Substitutions in a minibinder against acylphosphatase

Target, acylphosphatase from Lactobacillales: MRKVKMNVQGRVQGVGFRYTTKMVADRLGIYGTVKNEEDGSVTIEAAGEDEQVESFIKEIKDSPSPAGRVTYLDLQDNPWMDNRTSFDVIY

Starting minibinder, 94 residues: SIEDLLKQVKKLNNKLLEAAKKKDYETLKKIFRKIIPLLEQIKAQSTDPKYKDLLEDQIVFLKIFSKQNVSVEEAERIRKVVAHPISVLKKKFQ

Co-folded model of the target and the binder:
Amino acid sequence: MRKVKMNVQGRVQGVGFRYTTKMVADRLGIYGTVKNEEDGSVTIEAAGEDEQVESFIKEIKDSPSPAGRVTYLDLQDNPWMDNRTSFDVIY
Amino acid sequence: SIEDLLKQVKKLNNKLLEAAKKKDYETLKKIFRKIIPLLEQIKAQSTDPKYKDLLEDQIVFLKIFSKQNVSVEEAERIRKVVAHPISVLKKKFQ
Repeated sequence: MRKVKMNVQGRVQGVGFRYTTKMVADRLGIYGTVKNEEDGSVTIEAAGEDEQVESFIKEIKDSPSPAGRVTYLDLQDNPWMDNRTSFDVIY
Repeated sequence: SIEDLLKQVKKLNNKLLEAAKKKDYETLKKIFRKIIPLLEQIKAQSTDPKYKDLLEDQIVFLKIFSKQNVSVEEAERIRKVVAHPISVLKKKFQ
């Protein structure tokens, strides 16, 4: 199981990004969270099978919302991530 | 009241999957178009900026899908997405 944390920048708040991200995560079998940050970025914590996590990162880079645009994505390993059984939008 | 609005959203949301199973795309679009103004009213009455932010994101999300035919799989996932703000608001008013 691969565990990653992403900080995503661009036009990613107020554009349906978090909920379209959840749609993608649920389709790919990804667990974790997505939340808006006060600086205008979005933080995603994601865990799943290696191939599915790779596909998830690709879809996030291309913005799951047609109303959004990703201009920068910071990716880090996140081995300390809590085990989860769902992917949730949090605040 | 926000609680009455949430009940209406939940009722409409529960109809999504059955309309999708019947491939009744016009009913699906009507359901989305009815949910959207209810969420806008809930947002207008909400005082918590974080919850207003979640509702705005969800409103844009639903507007995207209100303009297209959705599959049964998509409808199931959308139903779960819509249920999330309902659950969050209920906890705040308990």

The site on the target comprises a loop from Gln13 to Gly16, a helix from Phe17 to Arg27, a loop around Pro66, and nearby Asn36, Asp88, Val89 and Tyr91. The binder faces it with helices 3 and 4. All structures here are predicted, and every outcome comes from scoring those modelled interfaces, without any measurement. Each mutant is compared with the parent sequence, the best design up to that point.

Mutant 1. D53Q+H84V changes binder Asp53, which forms a salt bridge with target Arg18 and hydrogen bonds with Arg18 and Asn36, and His84, which grazes target Tyr19 and Val89. Predicted binding is far weaker, and the parent stays. No reliable complex emerges. Losing the charge beside Arg18 is a plausible cause, though the two substitutions are not separated.

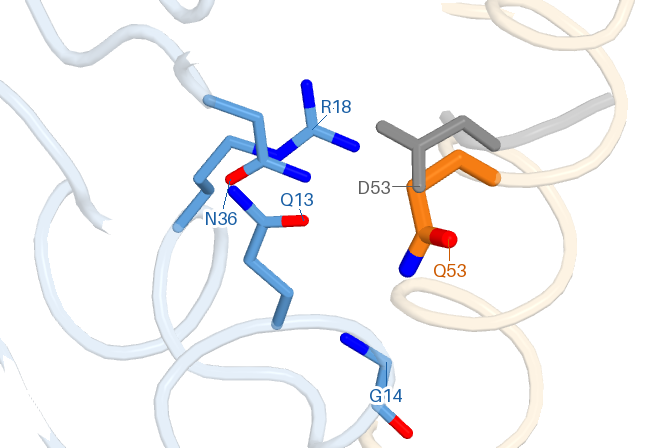
D53Q with target Gln13, Gly14, Arg18 and Asn36; in the close-ups, old side chains are gray, new ones orange and target residues blue. The close-ups each come from a single predicted structure, whose polar contacts are dashed; the text counts only contacts that most of the models share.

Mutant 2. F65Y+V88T alters binder Phe65, which lies against target Met23, and Val88, which rests on target Tyr91. The mutant scores above the parent and replaces it. Tyr65 keeps the Met23 contact while adding a hydroxyl, and Thr88 only brushes Tyr91. These contacts do not explain the gain.

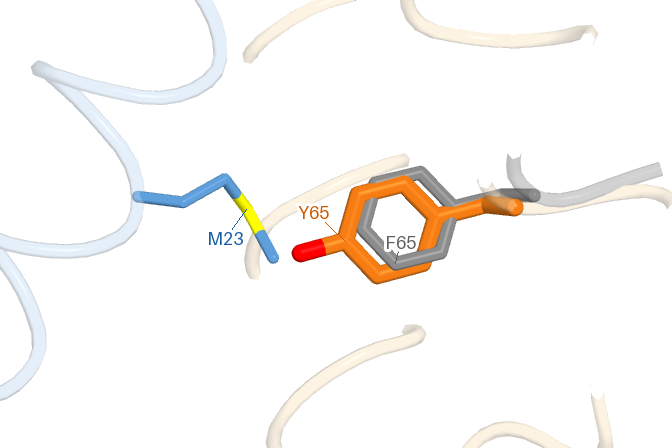
F65Y beside target Met23.

Mutant 3. In I64H+V81A, the outgoing binder residues are Ile64, against target Pro66, and Val81, against target Tyr19 and Lys22. Predicted affinity is lower, so neither is kept. His64 still meets Pro66, but Ala81 hardly reaches its partners. Lost packing at 81, a more polar side chain at 64, or both could be responsible.

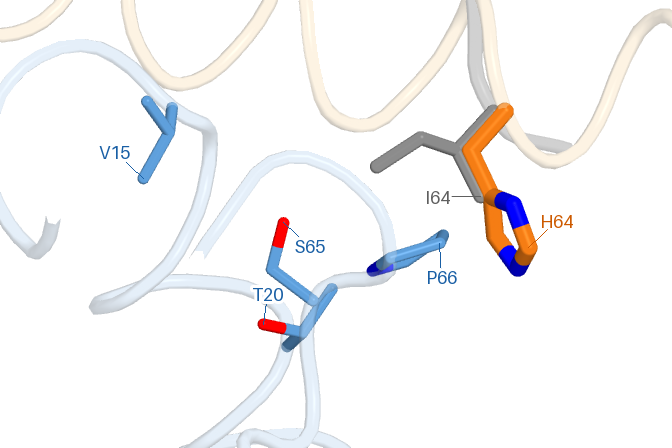
I64H with target Val15, Thr20, Ser65 and Pro66.

Mutant 4. A20G+T88V changes binder Ala20, in helix 1 away from the interface, and Thr88, lightly touching target Tyr91. The mutant scores about level with the parent, which is retained. Gly20 makes no lasting contact, and Val88 restores packing on Tyr91 without evident benefit. This hints that the earlier gain came from Tyr65.

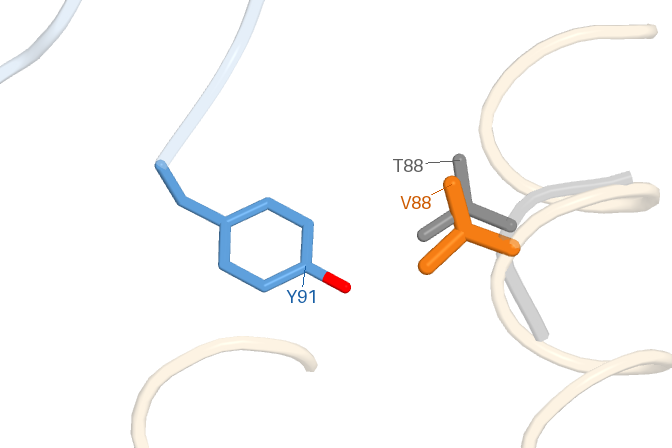
T88V beside target Tyr91.

Mutant 5. E74L replaces binder Glu74, a helix 4 residue lying on target Met23. It is predicted to weaken binding greatly and is discarded. Leu74 also touches Met23, so the contacts offer little explanation. An acidic side chain may suit this spot because target Arg27 and the binder's own Arg77 are nearby.

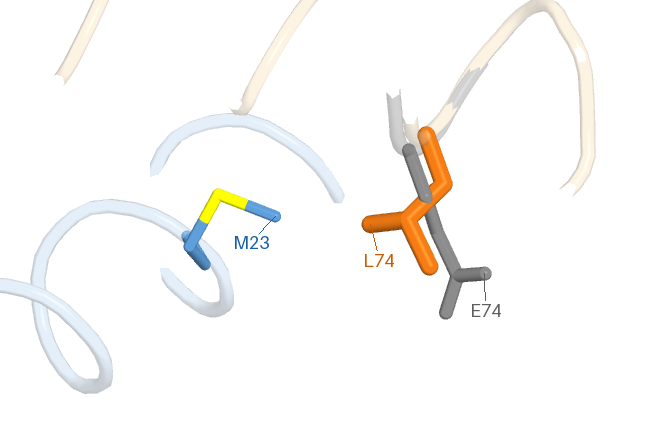
E74L beside target Met23.

Mutant 6. I64K puts lysine in place of binder Ile64, which presses on target Pro66. The mutant scores far below the parent and is dropped. Lys64 keeps that contact and hydrogen-bonds to the backbone of target Pro64. Further along helix 3, binder Glu56 and Asp57 gain contacts with target Gly14, but Asp53 and Asp57 each lose a hydrogen bond to target Arg18, and Lys50 leaves target Tyr91. The long, charged side chain may shift the whole helix.

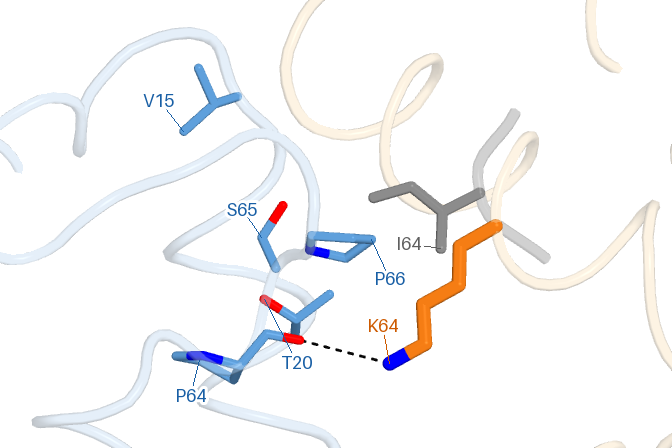
I64K with target Val15, Thr20, Pro64, Ser65 and Pro66.

Mutant 7. I78F enlarges binder Ile78, another neighbor of target Met23. Predicted affinity is much lower, leaving the parent in place. Despite its size, Phe78 makes only slight contact with Met23, and a new hydrogen bond from binder Asp57 to target Gly14 does not compensate. The rigid ring probably fits poorly in the space isoleucine fills.

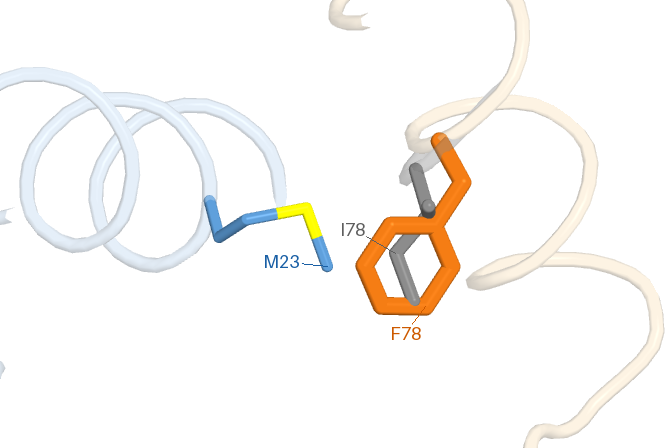
I78F beside target Met23.

Mutant 8. F61N concerns binder Phe61, whose ring sits against Tyr19, Thr20 and Met23 on the target helix. Predicted binding is far weaker, and the substitution is rejected. The binder can no longer be placed with confidence. A small polar amide is probably unable to cover this largely nonpolar patch.

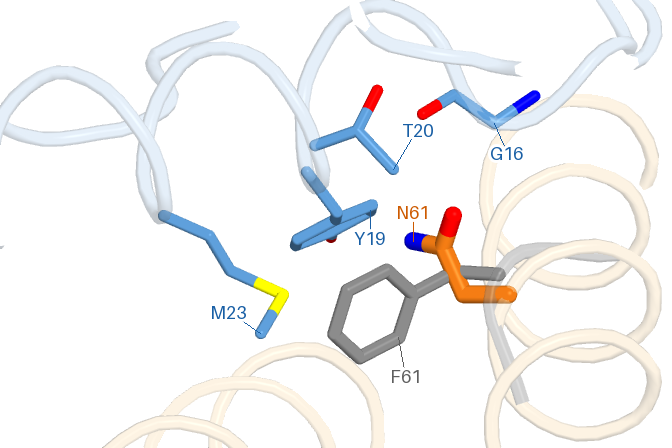
F61N with target Gly16, Tyr19, Thr20 and Met23.

Mutant 9. F61M+I64F+R77L changes the same Phe61, along with binder Ile64, on target Pro66, and Arg77, on target Met23 and Arg27. It scores far below the parent, which stands. Again there is no dependable binding orientation. All three new residues are hydrophobic, which suggests that hydrophobicity alone is insufficient, but no single one can be blamed.

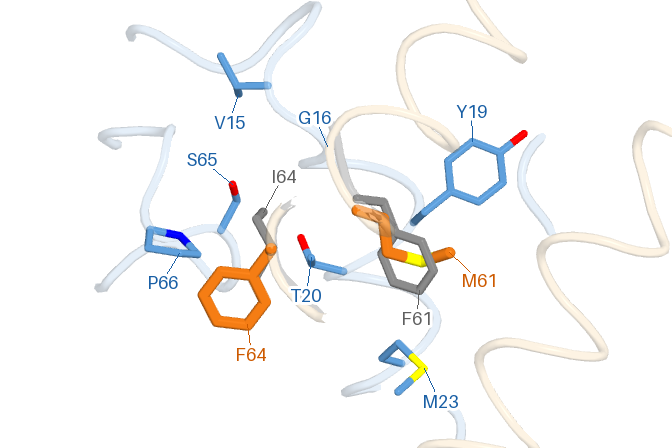
F61M and I64F, laid onto the earlier design's pose, with target Val15, Gly16, Tyr19, Thr20, Met23, Ser65 and Pro66.

Mutant 10. Q58R+K92A replaces binder Gln58, which leans on target Tyr19, and Lys92, which skims target Tyr91. The pair is predicted to weaken binding and is set aside. Arg58 adds a hydrogen bond to Tyr19, while Ala92 loses touch with the target. A positive charge may be costly on a face that already carries target Arg18 and Lys22, although K92A could contribute.

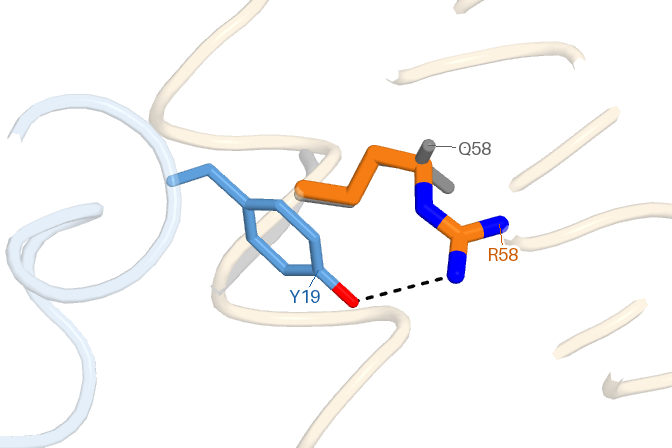
Q58R beside target Tyr19.

Mutant 11. V81I adds one carbon to binder Val81, which contacts target Tyr19 and Lys22. Predicted binding is stronger, and this becomes the parent sequence. Ile81 holds both contacts and also reaches target Met23. It probably fills spare room against the target helix, consistent with the lower score of the mutant containing Ala81.

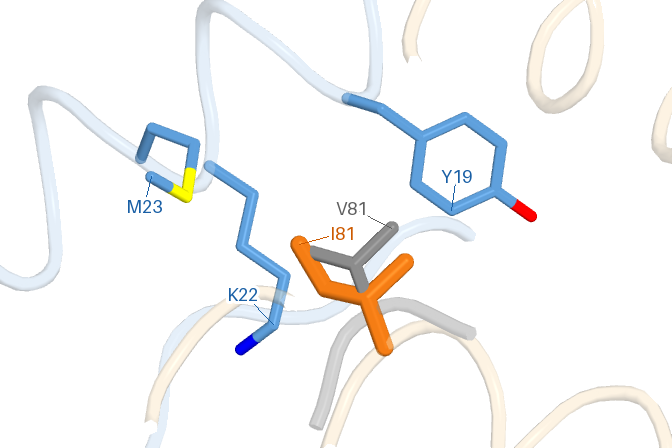
V81I with target Tyr19, Lys22 and Met23.

Mutant 12. L54K+R77T changes binder Leu54, against target Tyr91, and Arg77, which stretches across target Met23, Asp26 and Arg27. Predicted affinity is far lower, so both are discarded. Lys54 still meets Tyr91, while Thr77 touches Lys22 and Met23 and hydrogen-bonds to Asp26 but misses Arg27. As with I64K, two hydrogen bonds to target Arg18 and the contact of binder Lys50 with Tyr91 disappear, suggesting that helix 3 is disturbed.

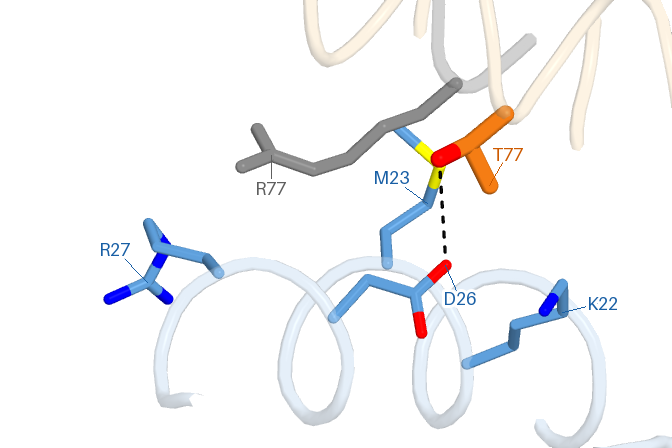
R77T with target Lys22, Met23, Asp26 and Arg27.

Mutant 13. Y51N+D53N+L54V alters three helix 3 residues: Tyr51, without a stable target contact, Asp53, paired with target Arg18, and Leu54, on target Tyr91. The mutant scores far below the parent and goes no further. Asn51 stays clear of the target and Val54 still touches Tyr91. Asn53 hydrogen-bonds to Arg18 and Asn36 but cannot form a salt bridge, and binder Asp57 loses some contact with Arg18 while gaining a bond to Gly14. As in mutant 1, the missing charge is a suspect, though not isolated.

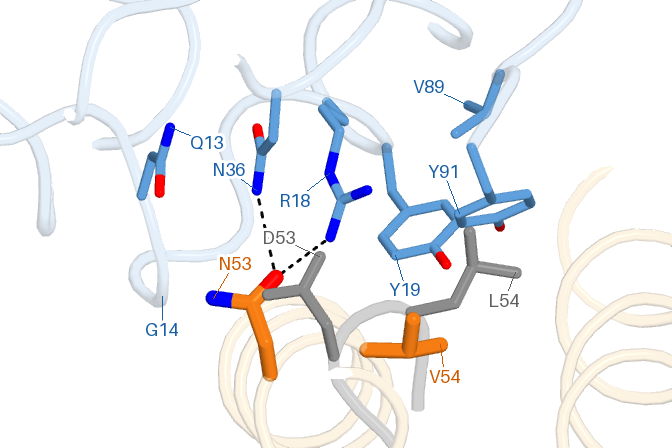
L54V and D53N with target Gln13, Gly14, Arg18, Tyr19, Asn36, Val89 and Tyr91.

Mutant 14. E56Q+Q58L+H84K replaces binder Glu56, which grazes target Gly14, Gln58, on target Tyr19, and His84, which has no consistent contact in this parent. The combination is predicted to strengthen binding and becomes the new parent. Gln56 hydrogen-bonds to the Gly14 backbone, Leu58 lies on Tyr19, and Lys84 forms a salt bridge with target Asp88. Binder Tyr51 now meets target Tyr91, and Asp57 trades packing on Arg18 for a bond to Gly14. A hydrogen-bond donor, a nonpolar partner for a ring and a complementary charge could each help, so the credit belongs to the set.

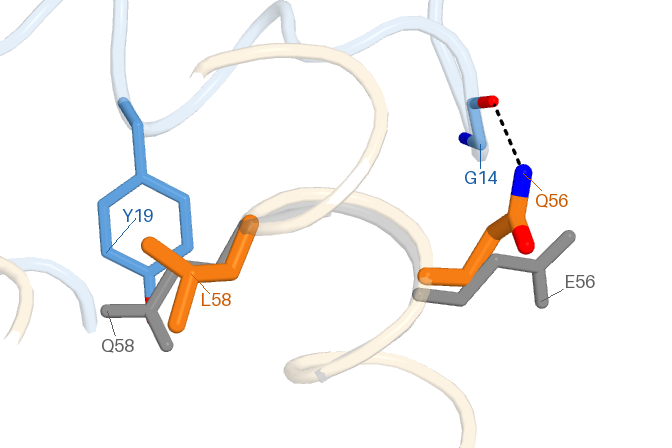
E56Q and Q58L with target Gly14 and Tyr19.

Mutant 15. T88V, now alone, swaps out binder Thr88 at the fringe of target Tyr91. Predicted affinity is essentially unchanged, and threonine stays. Val88 makes equally slight contact. This edge position seems indifferent between the two similarly shaped residues, again pointing to Tyr65 in mutant 2.

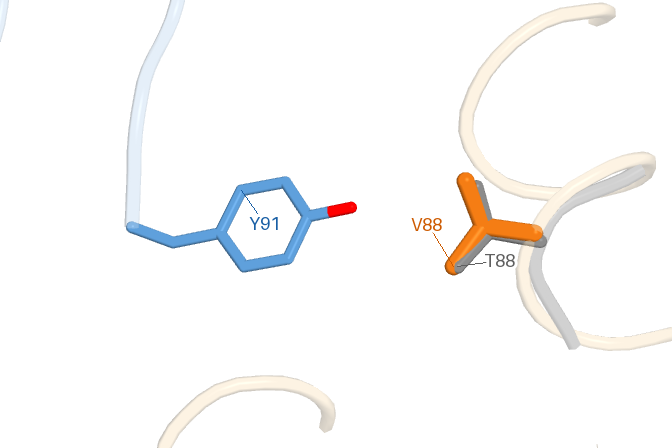
T88V next to target Tyr91.

Mutant 16. K34Q+Q68K changes binder Lys34 in helix 2 and Gln68 in a loop, neither in regular contact with the target. The mutant scores about the same as the parent and is not adopted. Both new residues remain off the interface, which probably explains the result, although binder Asp57 regains its packing on target Arg18.

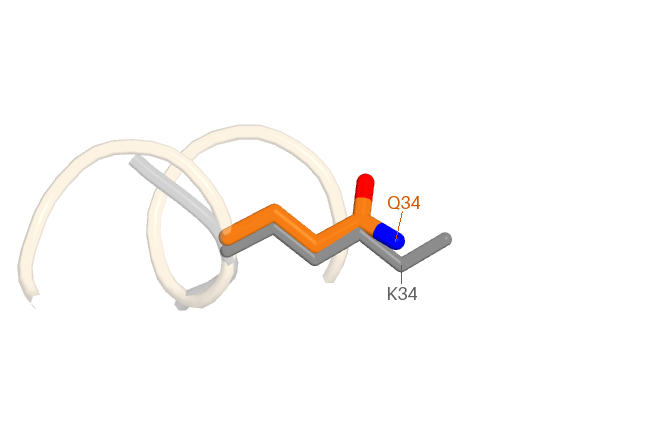
K34Q, with no target residue close enough to be drawn.

Mutant 17. D57N+V60I changes binder Asp57, which hydrogen-bonds to the backbone of target Gly14, Val15, Gly16 and Arg18 and forms a salt bridge with Arg18, and Val60, on target Val15 and Gly16. Predicted binding is much weaker, so the parent remains. Ile60 keeps its contacts, but Asn57 exchanges that polar network for one hydrogen bond to the Tyr19 backbone. Binder Gln56 also leaves Gly14, and Asp53 loses its bond to target Asn36. Backbone NH groups at the start of a helix often cradle an anion, so losing the carboxylate is the likelier cause, though V60I is not tested alone.

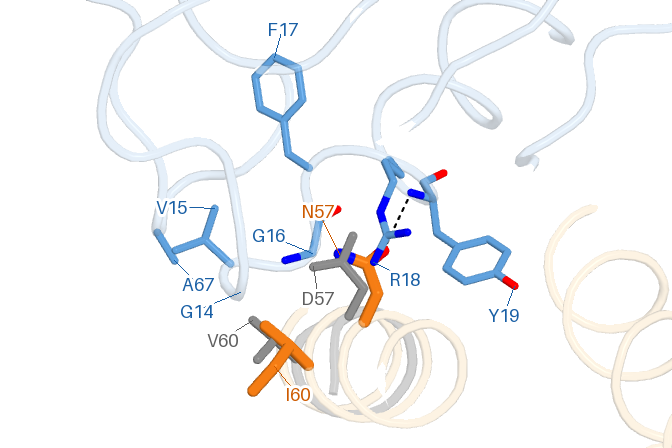
D57N and V60I with target Gly14, Val15, Gly16, Phe17, Arg18, Tyr19 and Ala67.

Mutant 18. Y51F removes the hydroxyl of binder Tyr51, which rests on and hydrogen-bonds to target Tyr91. Predicted binding is about as strong as before, and Tyr51 is kept. Phe51 scarcely reaches Tyr91, binder Gln56 loses its bond to target Gly14, and Leu54 gains contact with target Tyr19. The lost bonds may be worth little, or the new packing may offset them.

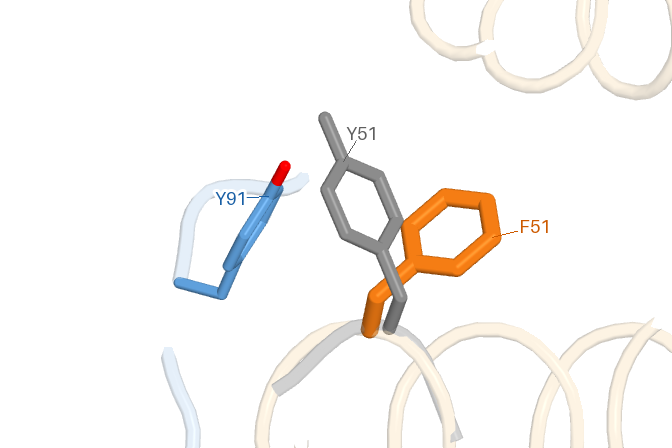
Y51F beside target Tyr91.

Mutant 19. L58I+E74D reshapes binder Leu58, on target Tyr19, and shortens Glu74, on target Met23. The mutant scores below the parent and is not kept. Both contacts persist, and target Arg27 gains a salt bridge with Asp74 and a hydrogen bond with binder Tyr65. However, binder Arg77 now lies close to the like-charged Arg27, and Asp53 loses its bond to target Asn36. These costs, or the lower helix propensity of both new residues, may outweigh the added bonds.

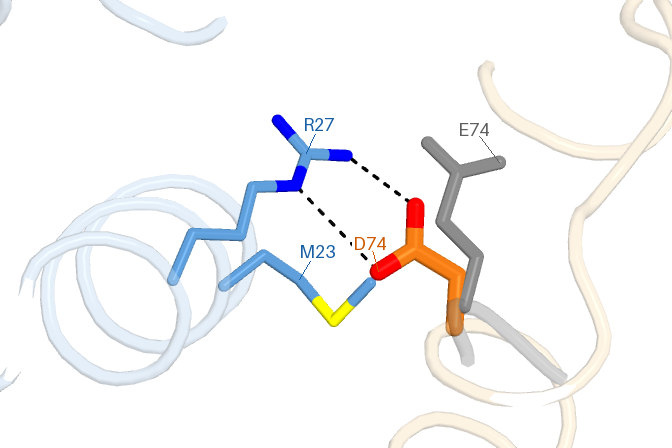
E74D with target Met23 and Arg27.

The best design is mutant 14, which carries E56Q+Q58L+F65Y+V81I+H84K+V88T. It scores far above the starting design, and its interface is predicted with confidence.

Final sequence: SIEDLLKQVKKLNNKLLEAAKKKDYETLKKIFRKIIPLLEQIKAQSTDPKYKDLLQDLIVFLKIYSKQNVSVEEAERIRKIVAKPISTLKKKFQ

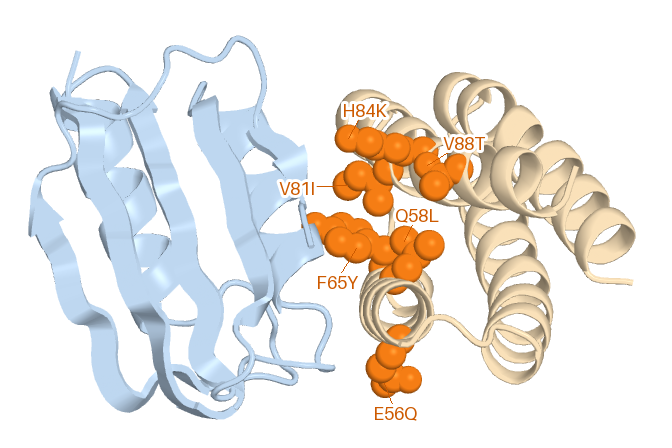
The final complex, with the target pale blue, the binder pale orange and side chains that differ from the start as orange spheres.

The predictions favor a binder that offers carboxylates at positions 53 and 57, one cradled by the backbone of the target's Gly14 to Arg18 stretch and both paired with Arg18. Every mutant with a neutral amide at either position scores far lower, though each carries other substitutions too.

They also favor closely fitted nonpolar packing: binder Phe61 over target Tyr19, Thr20 and Met23, Ile81 and Ile78 against the same helix, Val60 on the glycine-rich loop, and Ile64 on Pro66. Around target Met23, the preferred binder residues are Tyr65, Glu74 and the long Arg77. Binder Gln56, Leu58 and Lys84 are favored as a group, facing target Gly14, Tyr19 and Asp88, while Leu54 covers Tyr91. Positions 51 and 88 tolerate conservative swaps, and the changes tried away from the interface make little difference.

The clearest things to avoid are a small polar residue at 61, lysine at 64, leucine at 74 and a bulky ring at 78. In these models, a new hydrogen bond or salt bridge is a poor trade when it comes with weaker contacts around target Arg18 and Asn36.